# Reading a nanobody interface on a YbaK domain protein

The target is a YbaK/aminoacyl-tRNA synthetase-associated domain-containing protein from Alcaligenaceae, possibly a single domain of the full protein. The binder is a nanobody (VHH) of 112 residues.

Target sequence: MEVHDQLRALLDEQGVTYKLLRHAAEGRSEAVAAIRGTAVGQGAKALVCRVKISSNKRANVLAVFPADRQADLDAIAQACGGKKASLASRELARELTGCEIGAIPPFTFNPDLELLVDSTLGQRYEEIVFNAGRLDASILMRADDYLRLVAPRTAPFSSERAAETASEPQAAAARS

Starting nanobody: EVQLVESGGGLVQAGGSLRLSCVASGITVSTSILAWYRQPPGNERDWVATINGDRIEYADSVKGRFTVSRDNAKNTLYLQMNSLEPEDTATYYCWDLYNVIWGQGTLVTVSS

The predicted pose of the binder on its target:
């Protein structure tokens, strides 16, 4: 079962109200927000991280945060009780999630991938939106329904992005 | 039953203007997320613009030349196209993001 179908089945079985949006395929956060007609900060961005816990133990973490912010890898490591965090390779991310990078929703269906949600998610907008296992489909749902459904570990690991300059833009990749 | 009916397409010279209309029934234009897409001959559909409440977003290729608006009393979405270029030649569709429905489209041909 593809992740998109698995996610919709989960939401349907749990009686969660959500809207399915269909649109042009896009995985970049700013671009997909424009295509959806939503604020960038409504986006729930998901990054697959690998965290070194000890010399012989690592954890895989799906770090979820508002798409107009940037993730602090050191804060992610600290929240997991680890020493260092890095982004997973594209290959590992696909293996762990069953999704292409920009299509990863803020849900895990893999016991080897732990969910970590930034403490600011859902504080500015009643609804969050995310790519739902496909680049051409998004789910819009209430932020508090999401948090109640996934009951995640939370930590303050995101920060506001620095003001963009023409020479060094910090663009959040449009992922899930 | 949701229906979207596009009109206003035609042949226009480069540099000209054209206004497309999308008359909706079964939905309320003012509370829907609606978009314009276009399909150039032999190509896939491309996103043009999205309107959601007071937020209007445009693809880079049309920004500054195209304007989306709506008339809530007529339940109609508009696309005003100015400074048309031959590359704007396409069948134009309006799209309801929630109800997953295309209109029949309206052909715009821009001659050089």
């Amino acid at each position: 079962m593809e992740v998109h179908d698995q996610l919709r089945a989960l939401l349907d079985e749990q009686g969660v109200t959500y809207k399915l949006l269909r649109h042009a395929a896009e995985g970049r956060s700013e671009a997909v927000a424009a295509i959806r007609g939503t604020a960038v900060g409504q986006g729930a961005k998901a990054l697959v991280c690998r965290v070194k816990i000890s010399s012989n133990k690592r954890a895989n973490v799906l770090a979820v945060f508002p798409a107009d912010r940037q993730a602090d890898l050191d804060a992610i490591a600290q929240a997991c009780g680890g020493k260092k965090a890095s982004l997973a390779s594209r290959e590992l991310a696909r293996e762990l999630t069953g999704c292409e990078i920009g299509a990863i929703p803020p849900f895990t269906f893999n016991p080897d991938l732990e969910l970590l949600v930034d403490s600011t998610l859902g504080q500015r907008y009643e609804e969050i939106v995310f790519n739902a296992g496909r680049l051409d489909a998004s789910i819009l749902m209430r932020a508090d329904d999401y948090l109640r459904l996934v009951a995640p570990r939370t930590a303050p690991f995101s920060s506001e992005r620095a003001a963009e300059t023409a020479s060094e833009p910090q663009a959040a990749a449009a992922r899930s | 039953e949701v229906q979207l009916v596009e009109s206003g397409g035609g042949l226009v010279q480069a540099g000209g203007s054209l206004r497309l209309s999308c008359v909706a029934s079964g939905i309320t234009v003012s509370t829907s997320i609606l978009a314009w897409y276009r399909q150039p001959p032999g190509n896939e559909r491309d996103w043009v613009a999205t309107i959601n409440g007071d937020r209007i977003e445009y693809a880079d290729s049309v920004k500054g030349r195209f304007t989306v608006s709506r008339d809530n009393a007529k339940n109609t979405l508009y696309l005003q196209m100015n400074s048309l270029e031959p590359e704007d030649t396409a069948t134009y569709y309006c799209w309801d993001l929630y109800n997953v429905i295309w209109g029949q489209g309206t052909l715009v041909t821009v001659s050089s």

Numbering runs sequentially along each chain, without an antibody scheme. The target's site has two main stretches: a strand from K19 to R22 that continues into a loop at H23 and A24, and a helical segment from A34 to R36 followed by a loop from G37 to A39.

The nanobody meets the first stretch with its third binding loop, CDR3, and framework Y37. It meets the second mainly with CDR2 and framework W47.

All structures and binding outcomes here are computed, not measured. Each variant is built from, and compared with, the best design so far, called the reference.

## 1. N52D and Y98F

Combining N52D in CDR2 with Y98F in CDR3 ranks worse than the starting design. In the reference, N52 hydrogen-bonds to the backbone of target G37, and Y98 lies against target K19 and L21. The variant cannot be placed reliably, so its contacts are unknown. Aspartate adds a charge and loses the amide's donor group, which may matter, but the pair does not isolate either replacement.

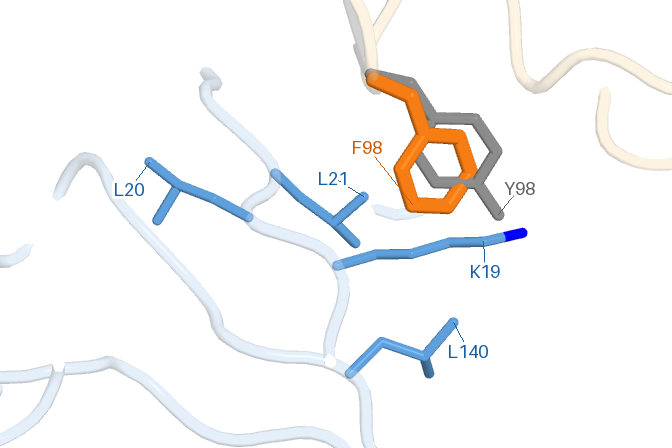
Y98F overlaid on the earlier pose near target K19, L20, L21 and L140, with the old side chain gray, the new one orange and target residues blue. In every panel, a dashed line is a polar contact in that particular model; the text follows the consensus of the predictions, so the two can differ.

## 2. T50H

The predicted effect of T50H in CDR2 is negative. Threonine hydrogen-bonds to the backbone of target I35 and nestles against I35 and G37. With histidine, the prediction settles on no dependable arrangement. The ring may be too large for a spot so close to the target's main chain.

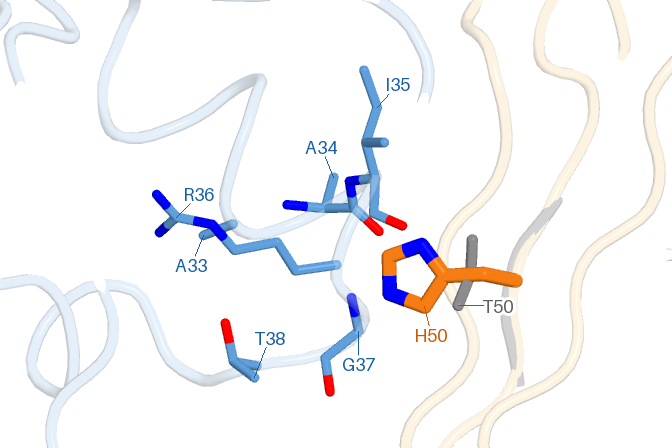
T50H laid onto the earlier pose, beside target A33 through T38.

## 3. W95G

With W95G in CDR3, predicted binding is reduced. Tryptophan rests against target R22 and hydrogen-bonds to its backbone. Glycine has no side chain for either job and makes a loop more flexible, which could explain why the variant's position is uncertain.

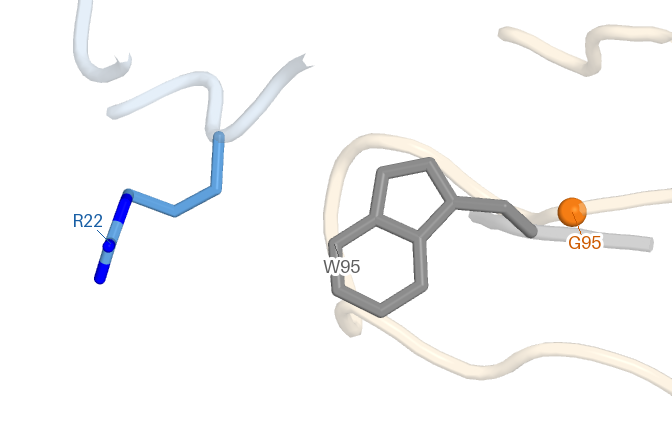
W95G beside target R22.

## 4. T50F and L97W

Together, T50F and the CDR3 replacement L97W come out behind in the prediction. Phenylalanine lacks the hydroxyl that links T50 to target I35. L97 touches target R36 and shares a backbone-to-backbone hydrogen bond with target R22. No trustworthy complex emerges, and crowding by either larger side chain is a plausible cause.

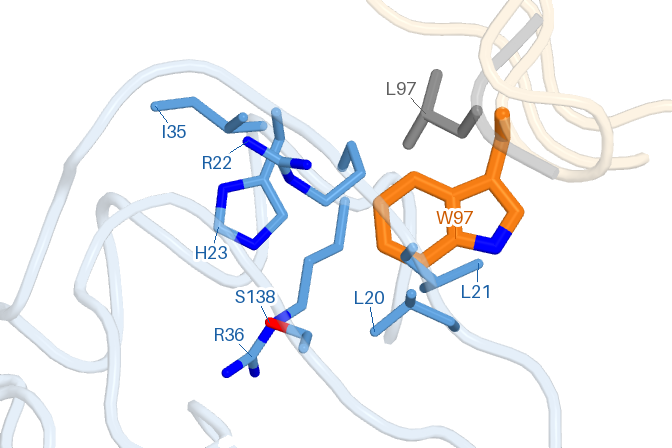
L97W superimposed on the earlier pose, among target residues including L21, R22, I35 and R36.

## 5. N52S

N52S ranks worse than the reference. Serine can hydrogen-bond, but it is shorter than asparagine and may not reach target G37. That remains a guess, because the variant's binding geometry is unresolved.

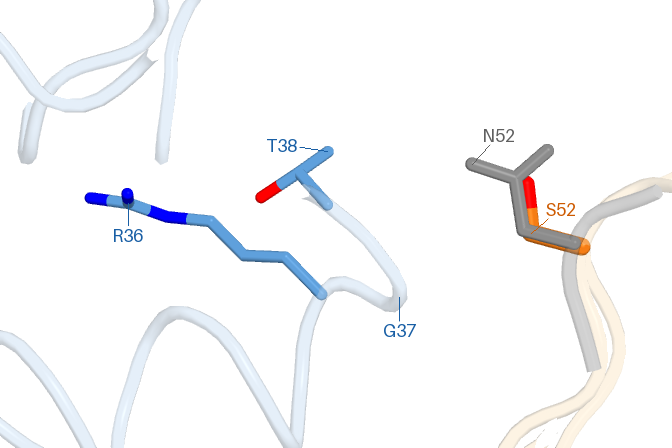
N52S near target R36, G37 and T38.

## 6. T50L

Predicted binding falls with T50L. Leucine cannot reproduce threonine's side-chain hydrogen bond to target I35, and the variant has no clear placement. Histidine, phenylalanine and leucine all add bulk while removing the hydroxyl, so either size or bonding could explain the preference for threonine.

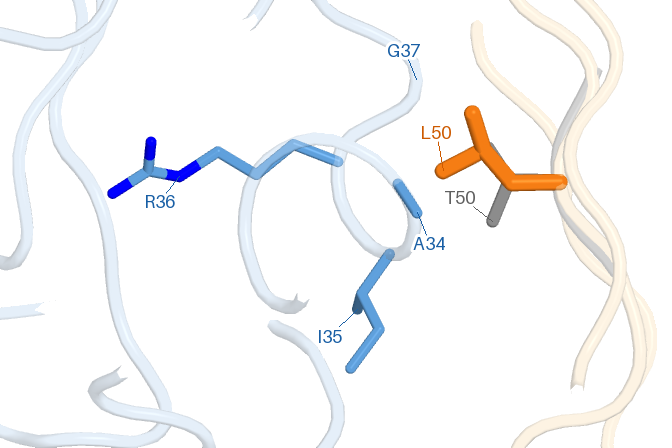
T50L mapped onto the earlier pose, next to target A34, I35, R36 and G37.

## 7. I33W and Y98F

Pairing I33W in CDR1 with Y98F improves predicted binding, and both replacements enter the reference. I33 only grazes target R36, whereas W33 spreads across target L21, T38 and the strand residue L140. F98 keeps tyrosine's contact with target K19 but loses L21 in this model.

The broad indole ring covering two hydrophobic leucines is a plausible source of the gain, although this variant cannot divide the credit.

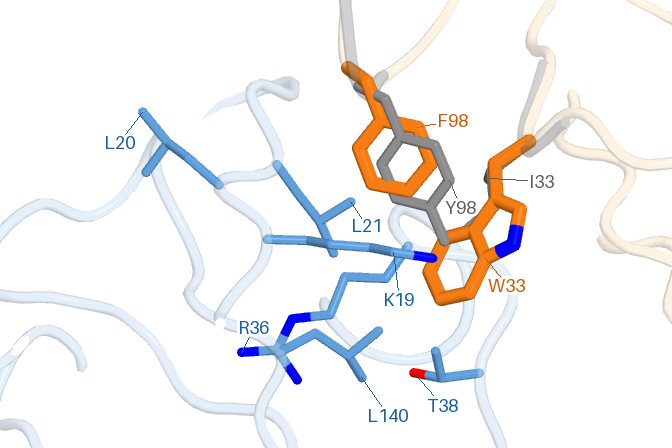
I33W and Y98F with target K19, L20, L21, R36, T38 and L140.

## 8. W33L

W33L comes out behind the new reference in the prediction. Leucine still reaches target L21 but gives up T38 and L140. Since F98 is held constant, this comparison supports a contribution from tryptophan itself. Hydrophobic character seems insufficient without the ring's reach.

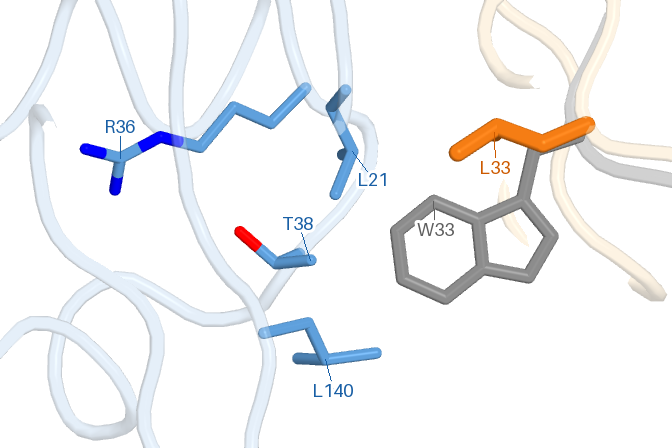
W33L with target L21, R36, T38 and L140.

## 9. N52Q and F98S

The predicted effect of N52Q with F98S is strongly negative. In the reference, N52 bonds to the backbone of target G37 and F98 leans on target K19, while the variant gives no reliable contacts to compare. Glutamine moves the amide outward by one carbon, and serine removes an aromatic surface. Either or both could be responsible.

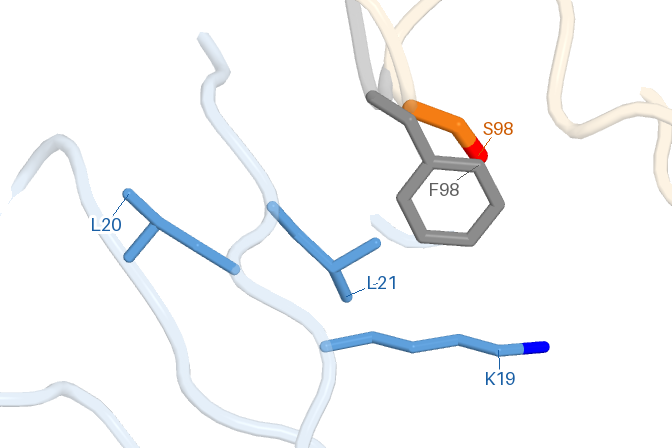
F98S overlaid on the earlier pose, beside target K19, L20 and L21.

## 10. W95F

W95F ranks far worse. Phenylalanine remains aromatic but lacks the indole NH with which tryptophan can donate a hydrogen bond to the backbone of target R22. The nanobody's placement becomes uncertain, as it does with glycine, suggesting that a ring alone is not enough here.

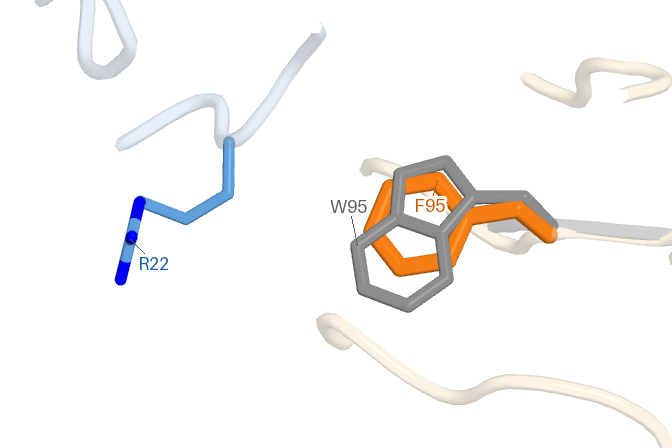
W95F laid onto the earlier pose, next to target R22.

## 11. R55M and L97M

Making R55M in CDR2 alongside L97M sharply reduces predicted binding. R55 lies along target G37, T38 and A39, and L97 pairs its backbone with that of target R22. Methionine could in principle keep this main-chain bond, but it changes the shape at position 97 and removes the charge at 55. The modelled complex is too uncertain to show which matters.

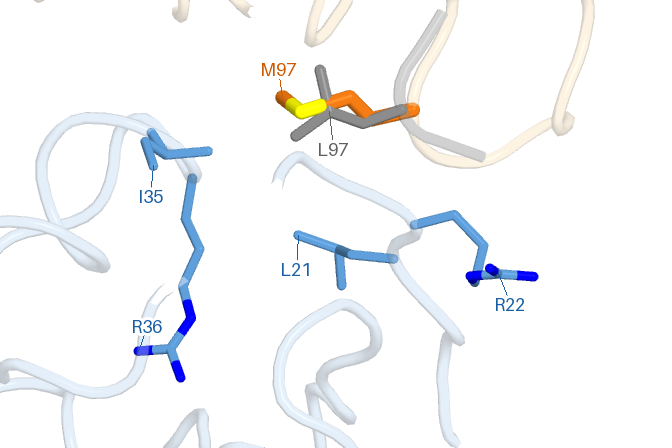
L97M among target L21, R22, I35 and R36.

## 12. W95Y

W95Y comes out ahead in the prediction and is carried forward with W33 and F98. Like tryptophan, tyrosine sits against target R22 and hydrogen-bonds to its backbone.

Tyrosine differs from phenylalanine only by a hydroxyl, so the series points to a need for a ring bearing a hydrogen-bond donor. The unchanged contacts do not explain why tyrosine outranks tryptophan.

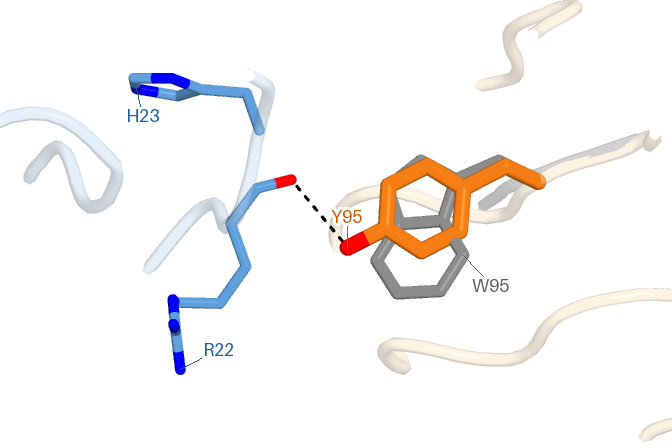
W95Y with target R22 and H23.

## 13. R55L

Predicted binding is greatly reduced by R55L. Leucine keeps contact with target G37 and T38 but falls short of A39. Arginine's length may let it follow the whole loop. Its charge could also contribute, although no salt bridge is seen.

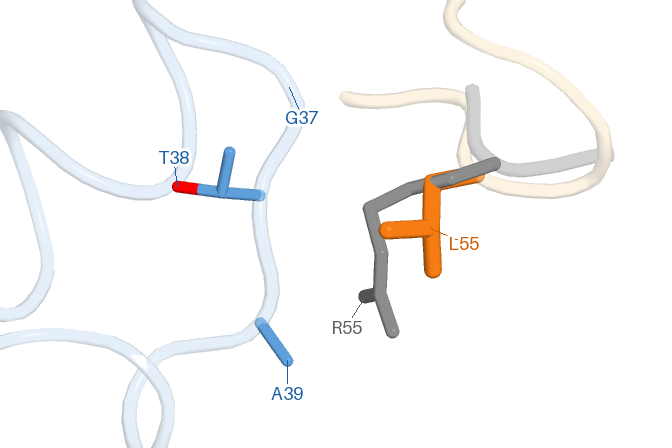
R55L alongside target G37, T38 and A39.

## 14. N52H

N52H ranks far better and joins the reference. Asparagine's hydrogen bond to target G37 disappears, and histidine only brushes that residue. Elsewhere, binder L97 regains the contact with target R36 seen in the starting design.

The local contacts do not account for so large a gain, though a small resettling of the interface might. The bond from position 52 appears dispensable here, so its loss alone is a doubtful explanation for the earlier results at this position.

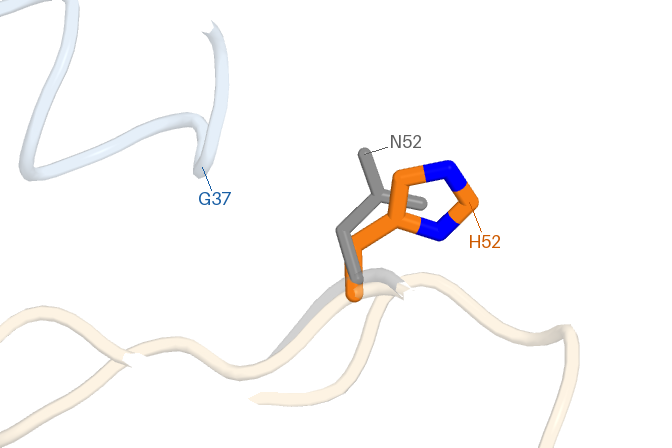
N52H beside target G37.

## 15. F98N

F98N falls far behind in the prediction. In the current reference, F98 covers both target K19 and L21, whereas the asparagine variant finds no convincing placement. A small polar amide is probably a poor partner for leucine and the hydrocarbon part of lysine, a reading consistent with the variant containing F98S.

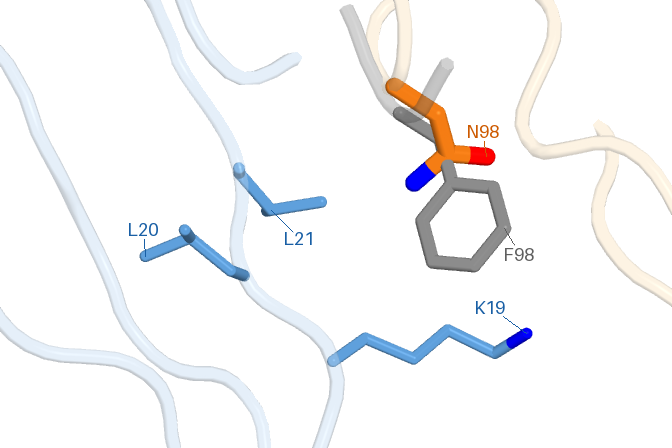
F98N near target K19, L20 and L21.

## The resulting design

The overall best is variant 14, which carries I33W, N52H, W95Y and Y98F and ranks far better than the start.

Final sequence: EVQLVESGGGLVQAGGSLRLSCVASGITVSTSWLAWYRQPPGNERDWVATIHGDRIEYADSVKGRFTVSRDNAKNTLYLQMNSLEPEDTATYYCYDLFNVIWGQGTLVTVSS

Its interface is predicted with confidence. Binder W33 now lies against target K19 and L21 and hydrogen-bonds to the backbone of target R36, a reminder that a residue's modelled contacts can shift as other positions change.

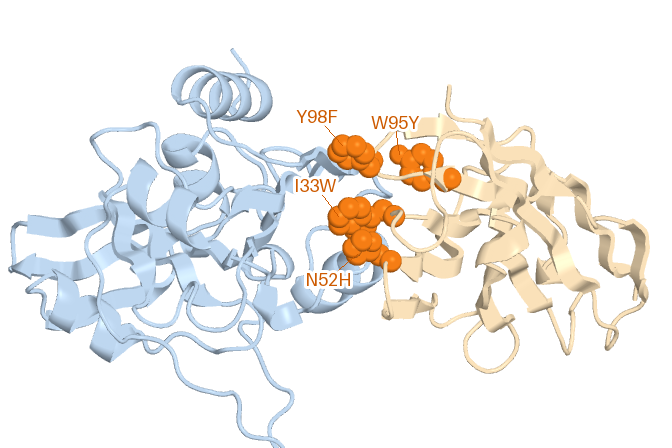
The whole final complex, with the target pale blue, the binder pale orange and side chains that differ from the start as orange spheres.

## What this target wants from a binder

The predictions favor hydrogen bonds to the target's backbone, surrounded by close packing. Binder W33, Y37, T50, Y95 and L97 supply those bonds. Binder W47 and E57 pack against the helix and V100 against target R22, although these three, like Y37, are untested.

Along the target's strand, the favored binder residues are aromatic: a broad tryptophan at 33, a ring with a donor at 95, preferably tyrosine, and a ring at 98. Near the helix and loop, the predictions prefer small, hydroxyl-bearing threonine at 50, histidine at 52 and long arginine at 55.

They argue against added bulk at 50, leucine at 33 or 55, serine at 52, loss of the donor at 95 and small polar residues at 98. Keeping L97 is the cautious choice, since its replacements appear only in pairs.